An antibody on a toxin's helical face: fitting side chains to a surface of mixed character

The target is a toxin of the RelE/ParE family from Nitrospirota, and the sequence shown may be one domain of it. The binder is an antibody Fv, a heavy and a light variable domain. The site poses a familiar problem in molecular recognition. Most of it is helical, and nonpolar side chains lie close to acids, arginines and glutamines. A binder has to cover the nonpolar parts without stranding the charged ones, and a side chain that suits one spot may be wrong a few ångströms away. The structures and the binding changes described here are all a computer model's predictions; none was observed in an experiment.

Target sequence: MERGDLAFHPKASEEYIEALGWYAQCGEHLGQGFEQEIDRSLRLIADSPERWPHHEPHHRRILVRRFPYVIVYFLQGAKVWIVAIAHGHRKPGYWRSRTVPI

Starting antibody: VH: EVQLVESGGGLVQPGGSLRLSCVASGLTFSSNYMSWVRQAPGKGLEWVSAISPFTNITYYSDSVKGRFTISRDSSMNTLYLQMDSLRVEDTAVYFCARLPRGLFARYLDQNPQDYYWGQGTLVTVSS VL: QSVVTQPPSVSAAPGQKVTISCSGGSFNFDSSFVSWYQQLPGTAPKLLIYDNNKRRSGIPDRFSGSKSGTSATLDITGLQTGDEADYYCGTWDSSLGVWVFGGGTKLTVL

In silico complex, binder last:
């Protein structure tokens, strides 16, 4: 099993922080749960980056447990790029314009 | 350079209260996971509590849950530990520390010299 | 219950190698990232290794970490008398929402 370095697109980081703030305002346990489920999903990606569904030419996604979010990422050599922490009600593919350093 | 300085330790009777403070320079608390870790005399390290970056999400060890409250004041760049209903077994040196944790936090700050500990403040709970 | 086990002590002569183990049968090391800390007598702990095998800036390469399955190790080669300290492993247990330290290992350089 190969573990690549994870990297975050700045807009994916912003999406995570905004969502976390939202759930924390809704309740302390929801904030804790969201933080834990995102971290769990990121570790699953890091452990098995090629396991998860591939619906775009370069992008893969994993559903976050308990929360209506999808983590969108792609592989670039040994590096795993997290490009979106996407709420399920967002337009499909809205993150496609997000570019990363080559 | 990162520097963490704890204060507020002292001698207190069982059932009493203390408030510990940790002031940082070179590190912004609001963007970092921060923890309190304690060490009883002659014993190992025991994690006490943590607070998440950007929010008020807190975590506690079972030994302190319901008695201790971690918080931060971002405008003062200060971390707090309010300790209530103190017991003799809470006697320890209390450290303020930034501990590595979570893949998101690892991405945000890949500068390991920022994973510092303060020098500690002694809390003694005794009659 | 998150129990992380370390040998209580190890010893070796100057110039030799020691290996300090860290294992937690009850928590999931497969998805965790392990950190290693050095605590010199009378001082605060200091981070040596993060993310299983990455050295903190300024730590000599004679300190190395690795992780395999439910076990992690800290290797120290070229032992020096200044390495005599307590060593702790630590990790975040995301399933329990707690940070866990090993019980610590006292290194004696003879």

Residues are numbered sequentially along each chain. In the starting model, heavy Y33, S52, Y59 and R101 gather around the target's E35. Heavy F54, T55 and I57 lie over its I17, L20 and A24, while heavy F104 sits among F8, S13, Y16 and I17. The light chain contributes less, with S31 and S94 both meeting the target's R43. This antibody is the first incumbent, and each round is judged against the incumbent of the moment.

The first round takes heavy T58, in CDR-H2, and makes the edit T58S. Following T58S, the target is predicted to be bound about as well as by the incumbent, which stays in place. T58 hydrogen-bonds to the target's E28 through its side chain and to Q32 through its backbone. S58 reaches both residues through its backbone alone. Serine is the closest polar relative of threonine, which probably explains why so little changes.

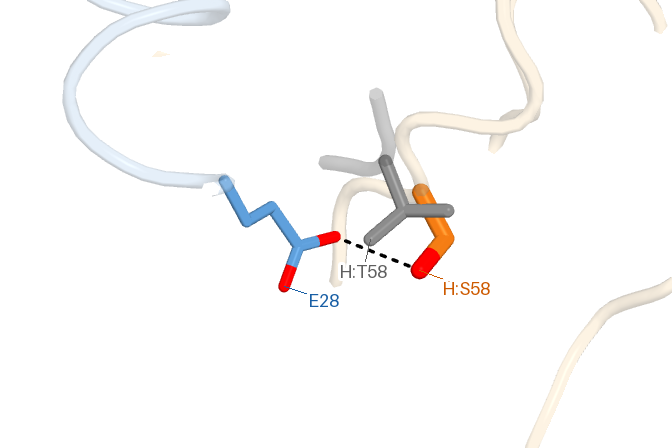
Heavy T58S beside the target's E28, with the old side chain in gray, the new one in orange and the target in blue. Only one of the repeated predictions is pictured each time, with dashes for its possible hydrogen bonds; the discussion ignores those that don't recur across predictions.

The next round stays at that position with heavy T58Q. Seemingly, the T58Q variant's predicted affinity for the target, compared with that of the incumbent, is lower, and the edit is dropped. Q58 keeps the backbone hydrogen bond to the target's Q32 but loses the one to E28. The whole pose shifts, and heavy F104 no longer packs against I17. Glutamine is longer than threonine or serine, and its bulk may be what this spot cannot absorb.

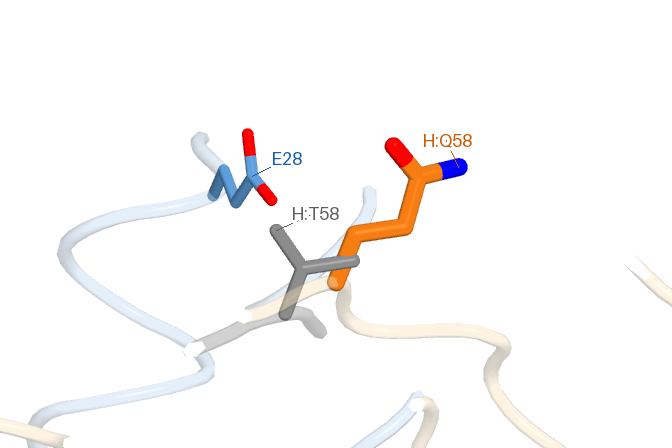
Heavy T58Q beside the target's E28.

Two edits now arrive together: heavy G102K, in CDR-H3, and light S94Y, in CDR-L3. Computationally, the binder carrying G102K and S94Y bound unfavorably compared with the incumbent, which is kept. G102 had only brushed the target's D39, and K102 finds no lasting partner despite the acid nearby. Y94 gives up the serine's hydrogen bond to R43 and stacks against D39 and R43 instead. Heavy F104 also loses its packing on S13 and I17, which fits the decline, but the round cannot say which edit is responsible.

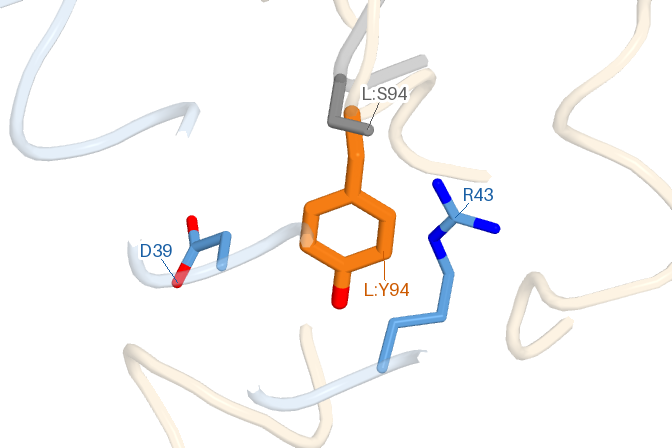
Light S94Y beside the target's D39 and R43.

Heavy R101, also in CDR-H3, forms a salt bridge with the target's E35, and the edit is R101Q. Once the R101Q variant is considered, binding of the binder to the target is expected to increase relative to the incumbent, so R101Q is carried forward. The contacts do not explain this, since Q101 has no steady contact of its own and the salt bridge is gone. E35 does keep its hydrogen bonds from heavy Y33, S52 and Y59, so the arginine may have been dispensable. Nearby, heavy Y107 exchanges its contacts with A7 and the backbone of F8 for packing on L6, and light S94 settles against D39.

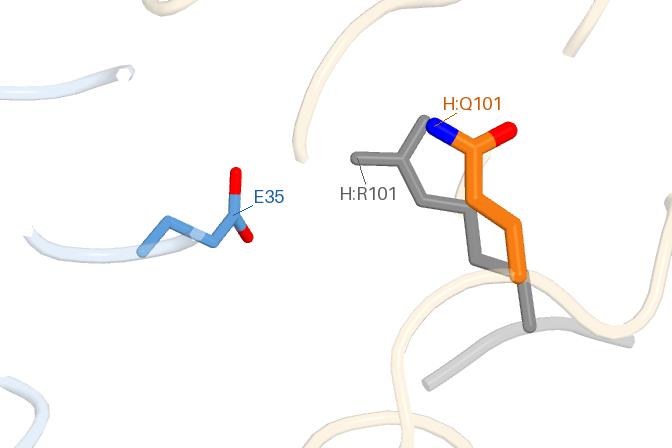
Heavy R101Q beside the target's E35.

The following round moves to the light chain, where D30 of CDR-L1 lies near the target's D47; the edit is D30W. Mutant: D30W; predicted classification: affinity-neutral. The incumbent stands. Aspartate and tryptophan alike only graze D47. Even a large change of size and charge probably matters little where the side chain has so little to touch.

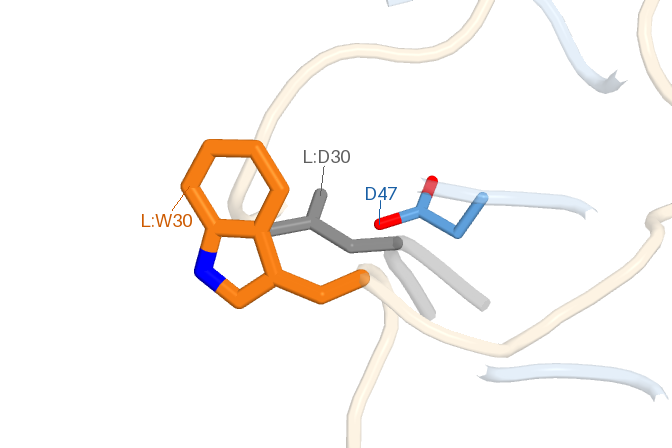
Light D30W beside the target's D47.

Back in CDR-H2, heavy Y59 packs on the target's Q32 and E35 and hydrogen-bonds to E35. The edit is Y59Q. Following Y59Q, the target is predicted to be bound worse than by the incumbent, and the tyrosine stays. Q59 holds on to none of these contacts, and the pose shifts. Glutamine is polar but has no aromatic ring, so it likely cannot replace a residue that both packs and hydrogen-bonds.

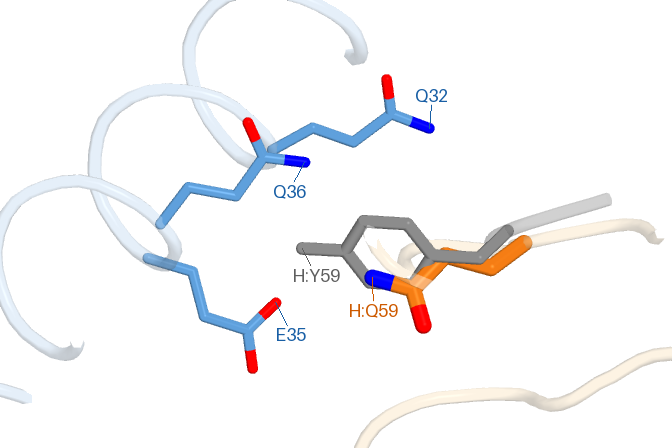
Heavy Y59Q beside the target's Q32, E35 and Q36.

Another pair follows: heavy L103I, in CDR-H3, and light S31I, in CDR-L1. Seemingly, the predicted affinity of the L103I and S31I variant for the target, compared with that of the incumbent, is higher, and both edits are carried forward. I103 keeps its backbone hydrogen bond to the target's D39 and its packing on L42 and R43, and now meets L6 as well. S31 had offered R43 only a backbone hydrogen bond, whereas I31 packs on R43, L44 and D47. New backbone hydrogen bonds also run from heavy Q101 to R43 and from light S94 to Q36. The added nonpolar surface is a plausible source of the gain, but the two edits were never separated.

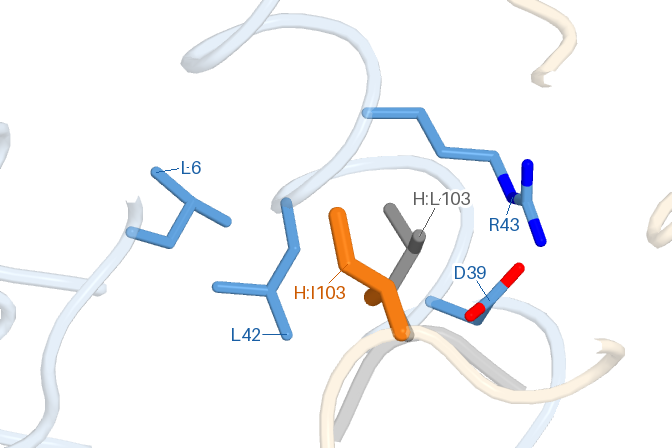
Heavy L103I beside the target's L6, D39, L42 and R43.

Light N53, in CDR-L2, has no steady contact with the target, and the edit is N53D. Computationally, the binder carrying N53D bound comparably to the incumbent, which remains. D53 does form a salt bridge with the target's R3. The neighboring light K54, however, now sits close to the same arginine, and repulsion between like charges may cancel the benefit.

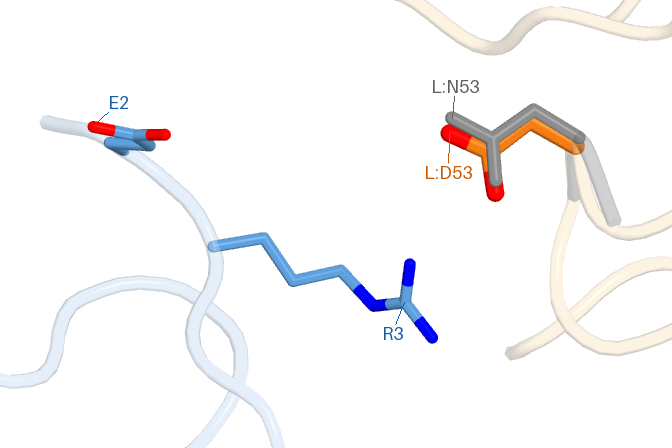
Light N53D beside the target's E2 and R3.

Heavy T55, in CDR-H2, packs on the target's L20, and the edit is T55Y. Once the T55Y variant is considered, binding of the binder to the target is expected to increase relative to the incumbent, and T55Y joins the design. Y55 packs across I17, L20, G21 and A24, and its side chain hydrogen-bonds to the backbone of I17. Heavy I57 gives up its contact with A24. A large aromatic side chain probably suits this mostly nonpolar patch because it covers far more of it than threonine can.

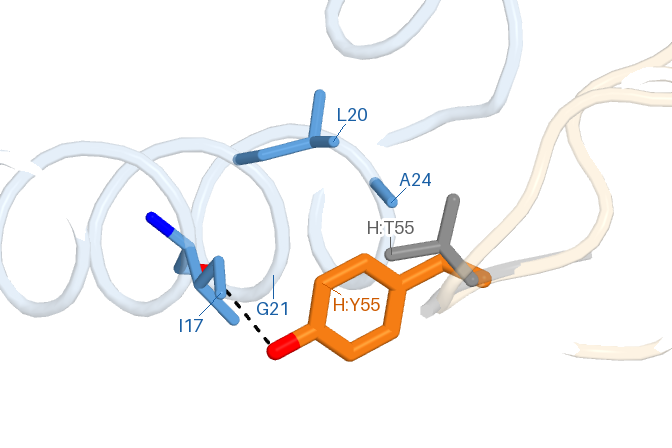
Heavy T55Y beside the target's I17, L20, G21 and A24.

Two CDR-H3 edits come next, heavy G102M and heavy Y107I. Mutant: G102M with Y107I; predicted classification: affinity-neutral. Neither is kept. M102 packs on the target's E35, Q36 and D39, where glycine had little contact. I107 loses the tyrosine's hydrogen bond to the backbone of R3 but still packs on L6 and F8. Heavy S52 also lets go of E35. These gains and losses may simply balance.

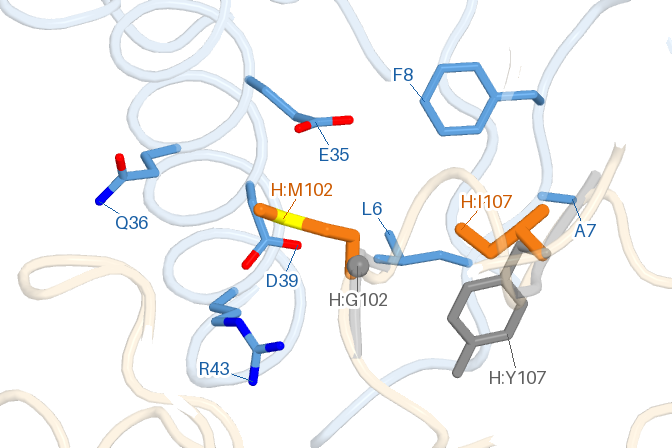
Heavy G102M and Y107I among the target's L6, A7, F8, E35, Q36, D39 and R43.

The same loop then receives heavy F104L and heavy Y107D. Following F104L and Y107D, the target is predicted to be bound about as well as by the incumbent, so the design is unchanged. L104 keeps the target's F8, S13 and Y16 but loses I17. D107 retains only F8, though heavy I103 now touches F8 too. The contacts shrink while the prediction holds level, and nothing in the model accounts for that.

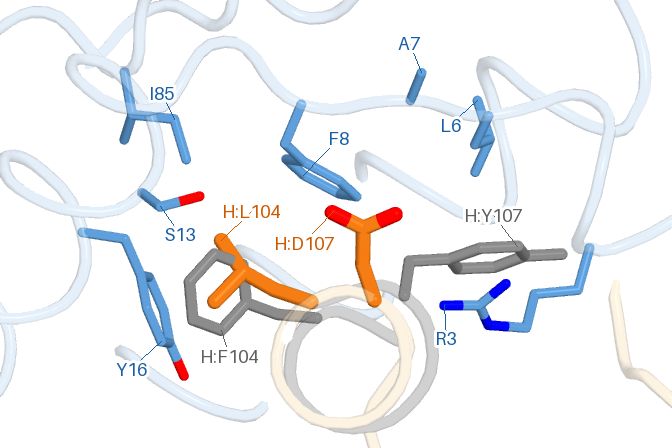
Heavy F104L and Y107D among the target's R3, L6, A7, F8, S13, Y16 and I85.

Two light-chain edits are made at once, S32V in CDR-L1 and D51E in CDR-L2. Seemingly, the predicted affinity of the S32V and D51E variant for the target, compared with that of the incumbent, is about the same, and the incumbent stays. Position 32 merely skims the target's R43 with either side chain, and position 51 has no steady contact before or after. With so little interaction at stake, a level result is unsurprising.

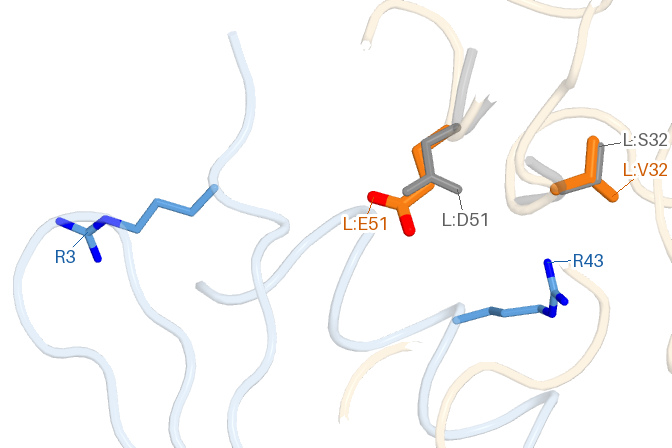
Light S32V and D51E beside the target's R3 and R43.

Heavy G102M now returns on its own. Computationally, the binder carrying G102M bound comparably to the incumbent, and glycine is retained. M102 again packs on the target's E35, Q36 and D39. These partners are polar or charged, so a nonpolar methionine probably gains little from lying against them.

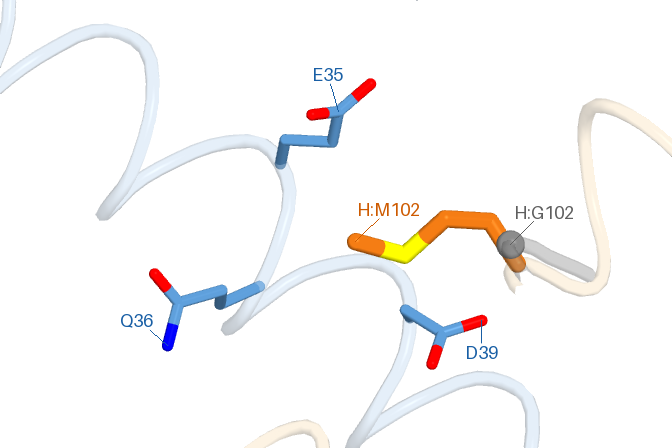
Heavy G102M beside the target's E35, Q36 and D39.

Light N28, in CDR-L1, makes no steady contact, and the edit is N28D. Once the N28D variant is considered, binding of the binder to the target is expected to stay about level with the incumbent, which is kept. D28 forms a salt bridge with the target's R40, and light K54 comes to rest on E2. The charges are well matched, but freeing them from water may cost about as much as the pairing returns.

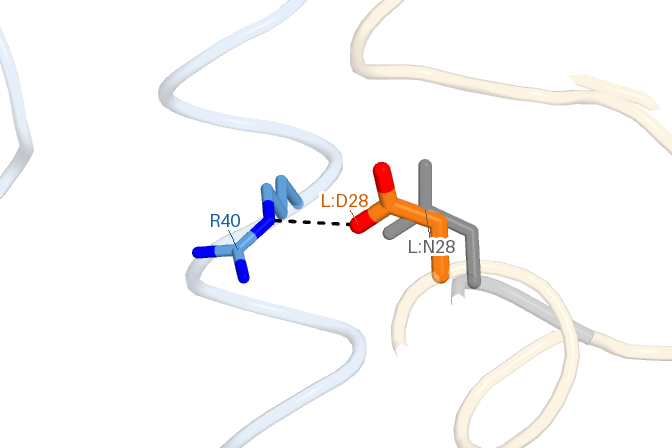
Light N28D beside the target's R40.

In CDR-H2, heavy S52 hydrogen-bonds to the target's E35, and the edit is S52V. Mutant: S52V; predicted classification: strongly affinity-reducing. The serine stays. V52 still packs against E35 but cannot hydrogen-bond to it through its side chain, and heavy I57 regains A24 without rescuing the design. The likely fault is a nonpolar group set against a charged acid.

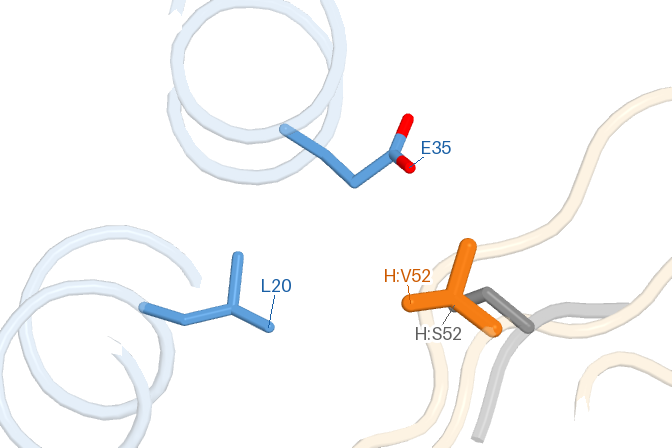
Heavy S52V beside the target's L20 and E35.

Heavy Y107I is now tried alone. Following Y107I, the target is predicted to be bound about as well as by the incumbent, and the tyrosine is left in place. The hydrogen bond to the backbone of the target's R3 and the packing on G4 both disappear, while I107 rests on L6, A7 and F8. Isoleucine is nonpolar, like much of what it touches here, which may make up for the lost polar contact.

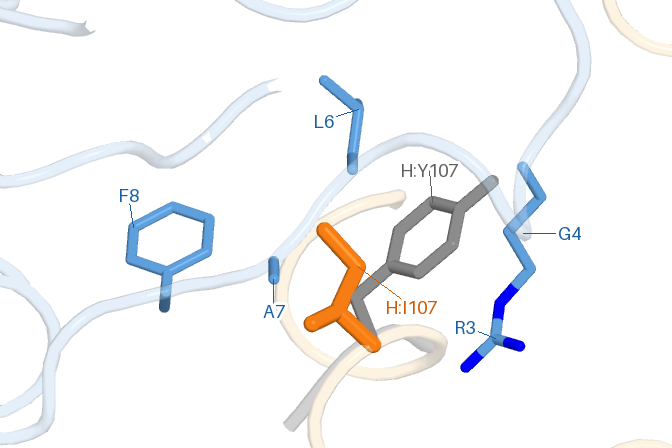
Heavy Y107I beside the target's R3, G4, L6, A7 and F8.

Light W92, in CDR-L3, only grazes the target's D39 and R43, and the edit is W92H. Seemingly, the W92H variant's predicted affinity for the target, compared with that of the incumbent, is about the same, and tryptophan remains. H92 gains a hydrogen bond to R43, but light S94 and S95 both lose their backbone hydrogen bonds to Q36. One polar contact has probably been traded for others.

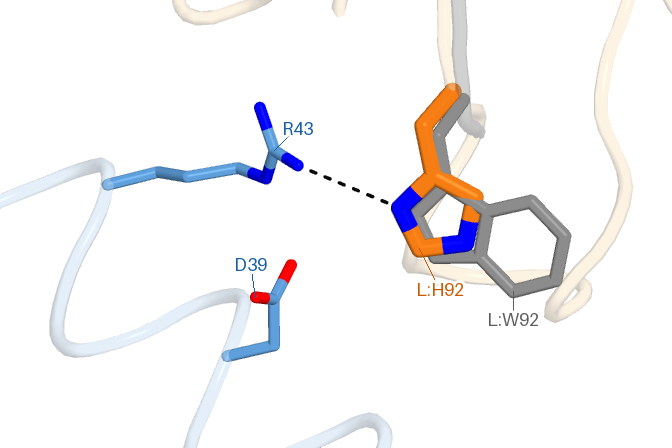
Light W92H beside the target's D39 and R43.

A further pair combines heavy Y55R, in CDR-H2, with light S95R, in CDR-L3. Computationally, the binder carrying Y55R and S95R bound very unfavorably compared with the incumbent, and both edits are rejected. R55 packs on the target's G21, A24 and Q25 but loses I17 and L20, along with the hydrogen bond to the backbone of I17. R95 gives up its backbone hydrogen bond to Q36 and merely brushes R43, another arginine. The pose shifts, and heavy S52 loses E35. A charged side chain is probably a poor substitute for an aromatic ring over a nonpolar patch, though the two edits cannot be judged apart.

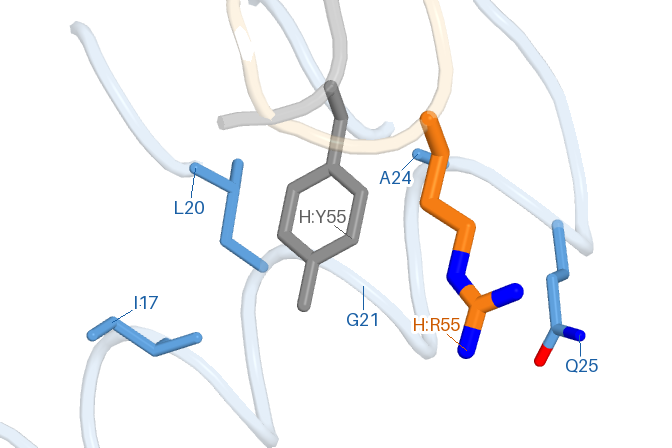
Heavy Y55R beside the target's I17, L20, G21, A24 and Q25.

The last incumbent is therefore the best design overall. It carries heavy R101Q, L103I and T55Y with light S31I, and it is predicted to bind far better than the starting antibody.

Final antibody: VH: EVQLVESGGGLVQPGGSLRLSCVASGLTFSSNYMSWVRQAPGKGLEWVSAISPFYNITYYSDSVKGRFTISRDSSMNTLYLQMDSLRVEDTAVYFCARLPQGIFARYLDQNPQDYYWGQGTLVTVSS VL: QSVVTQPPSVSAAPGQKVTISCSGGSFNFDISFVSWYQQLPGTAPKLLIYDNNKRRSGIPDRFSGSKSGTSATLDITGLQTGDEADYYCGTWDSSLGVWVFGGGTKLTVL

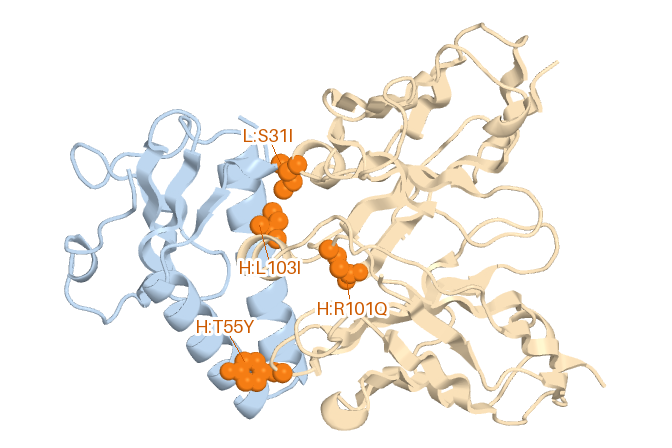
The final complex, with the target in pale blue, the antibody in pale orange and the side chains that differ from the start shown as orange spheres.

What does this target want from a binder? The predictions favor a CDR-H2 that does two jobs. Over the target's I17, L20, G21 and A24, heavy position 55 favors a large aromatic side chain that can also hydrogen-bond. Tyrosine is predicted to outdo threonine there, and arginine fared much worse, though only alongside a second edit. Around the target's E35, the binder needs polar partners of the right size. Serine at heavy 52 is strongly preferred to valine, and tyrosine at heavy 59 to glutamine. Heavy 58, near E28 and Q32, accepts threonine or serine but not the longer glutamine.

E35 does not seem to need a positive charge as well, since glutamine is predicted to be better than arginine at heavy 101. Isoleucines at heavy 103 and light 31 are favored as a pair, beside L6, L42, R43 and L44, but their separate shares are unknown.

Other positions are more forgiving. Heavy 107 tolerates isoleucine in place of tyrosine, and even leucine at heavy 104 together with aspartate at 107 is predicted to cost little. Methionine at heavy 102 adds contacts without adding predicted affinity. At the light-chain edge, new salt bridges to R3 and R40 bring no predicted gain.

The predictions advise against placing a nonpolar side chain against E35 at heavy 52, and against putting bulk at heavy 58. They also counsel caution about a charge over the nonpolar patch, and about counting contacts as if each were worth the same.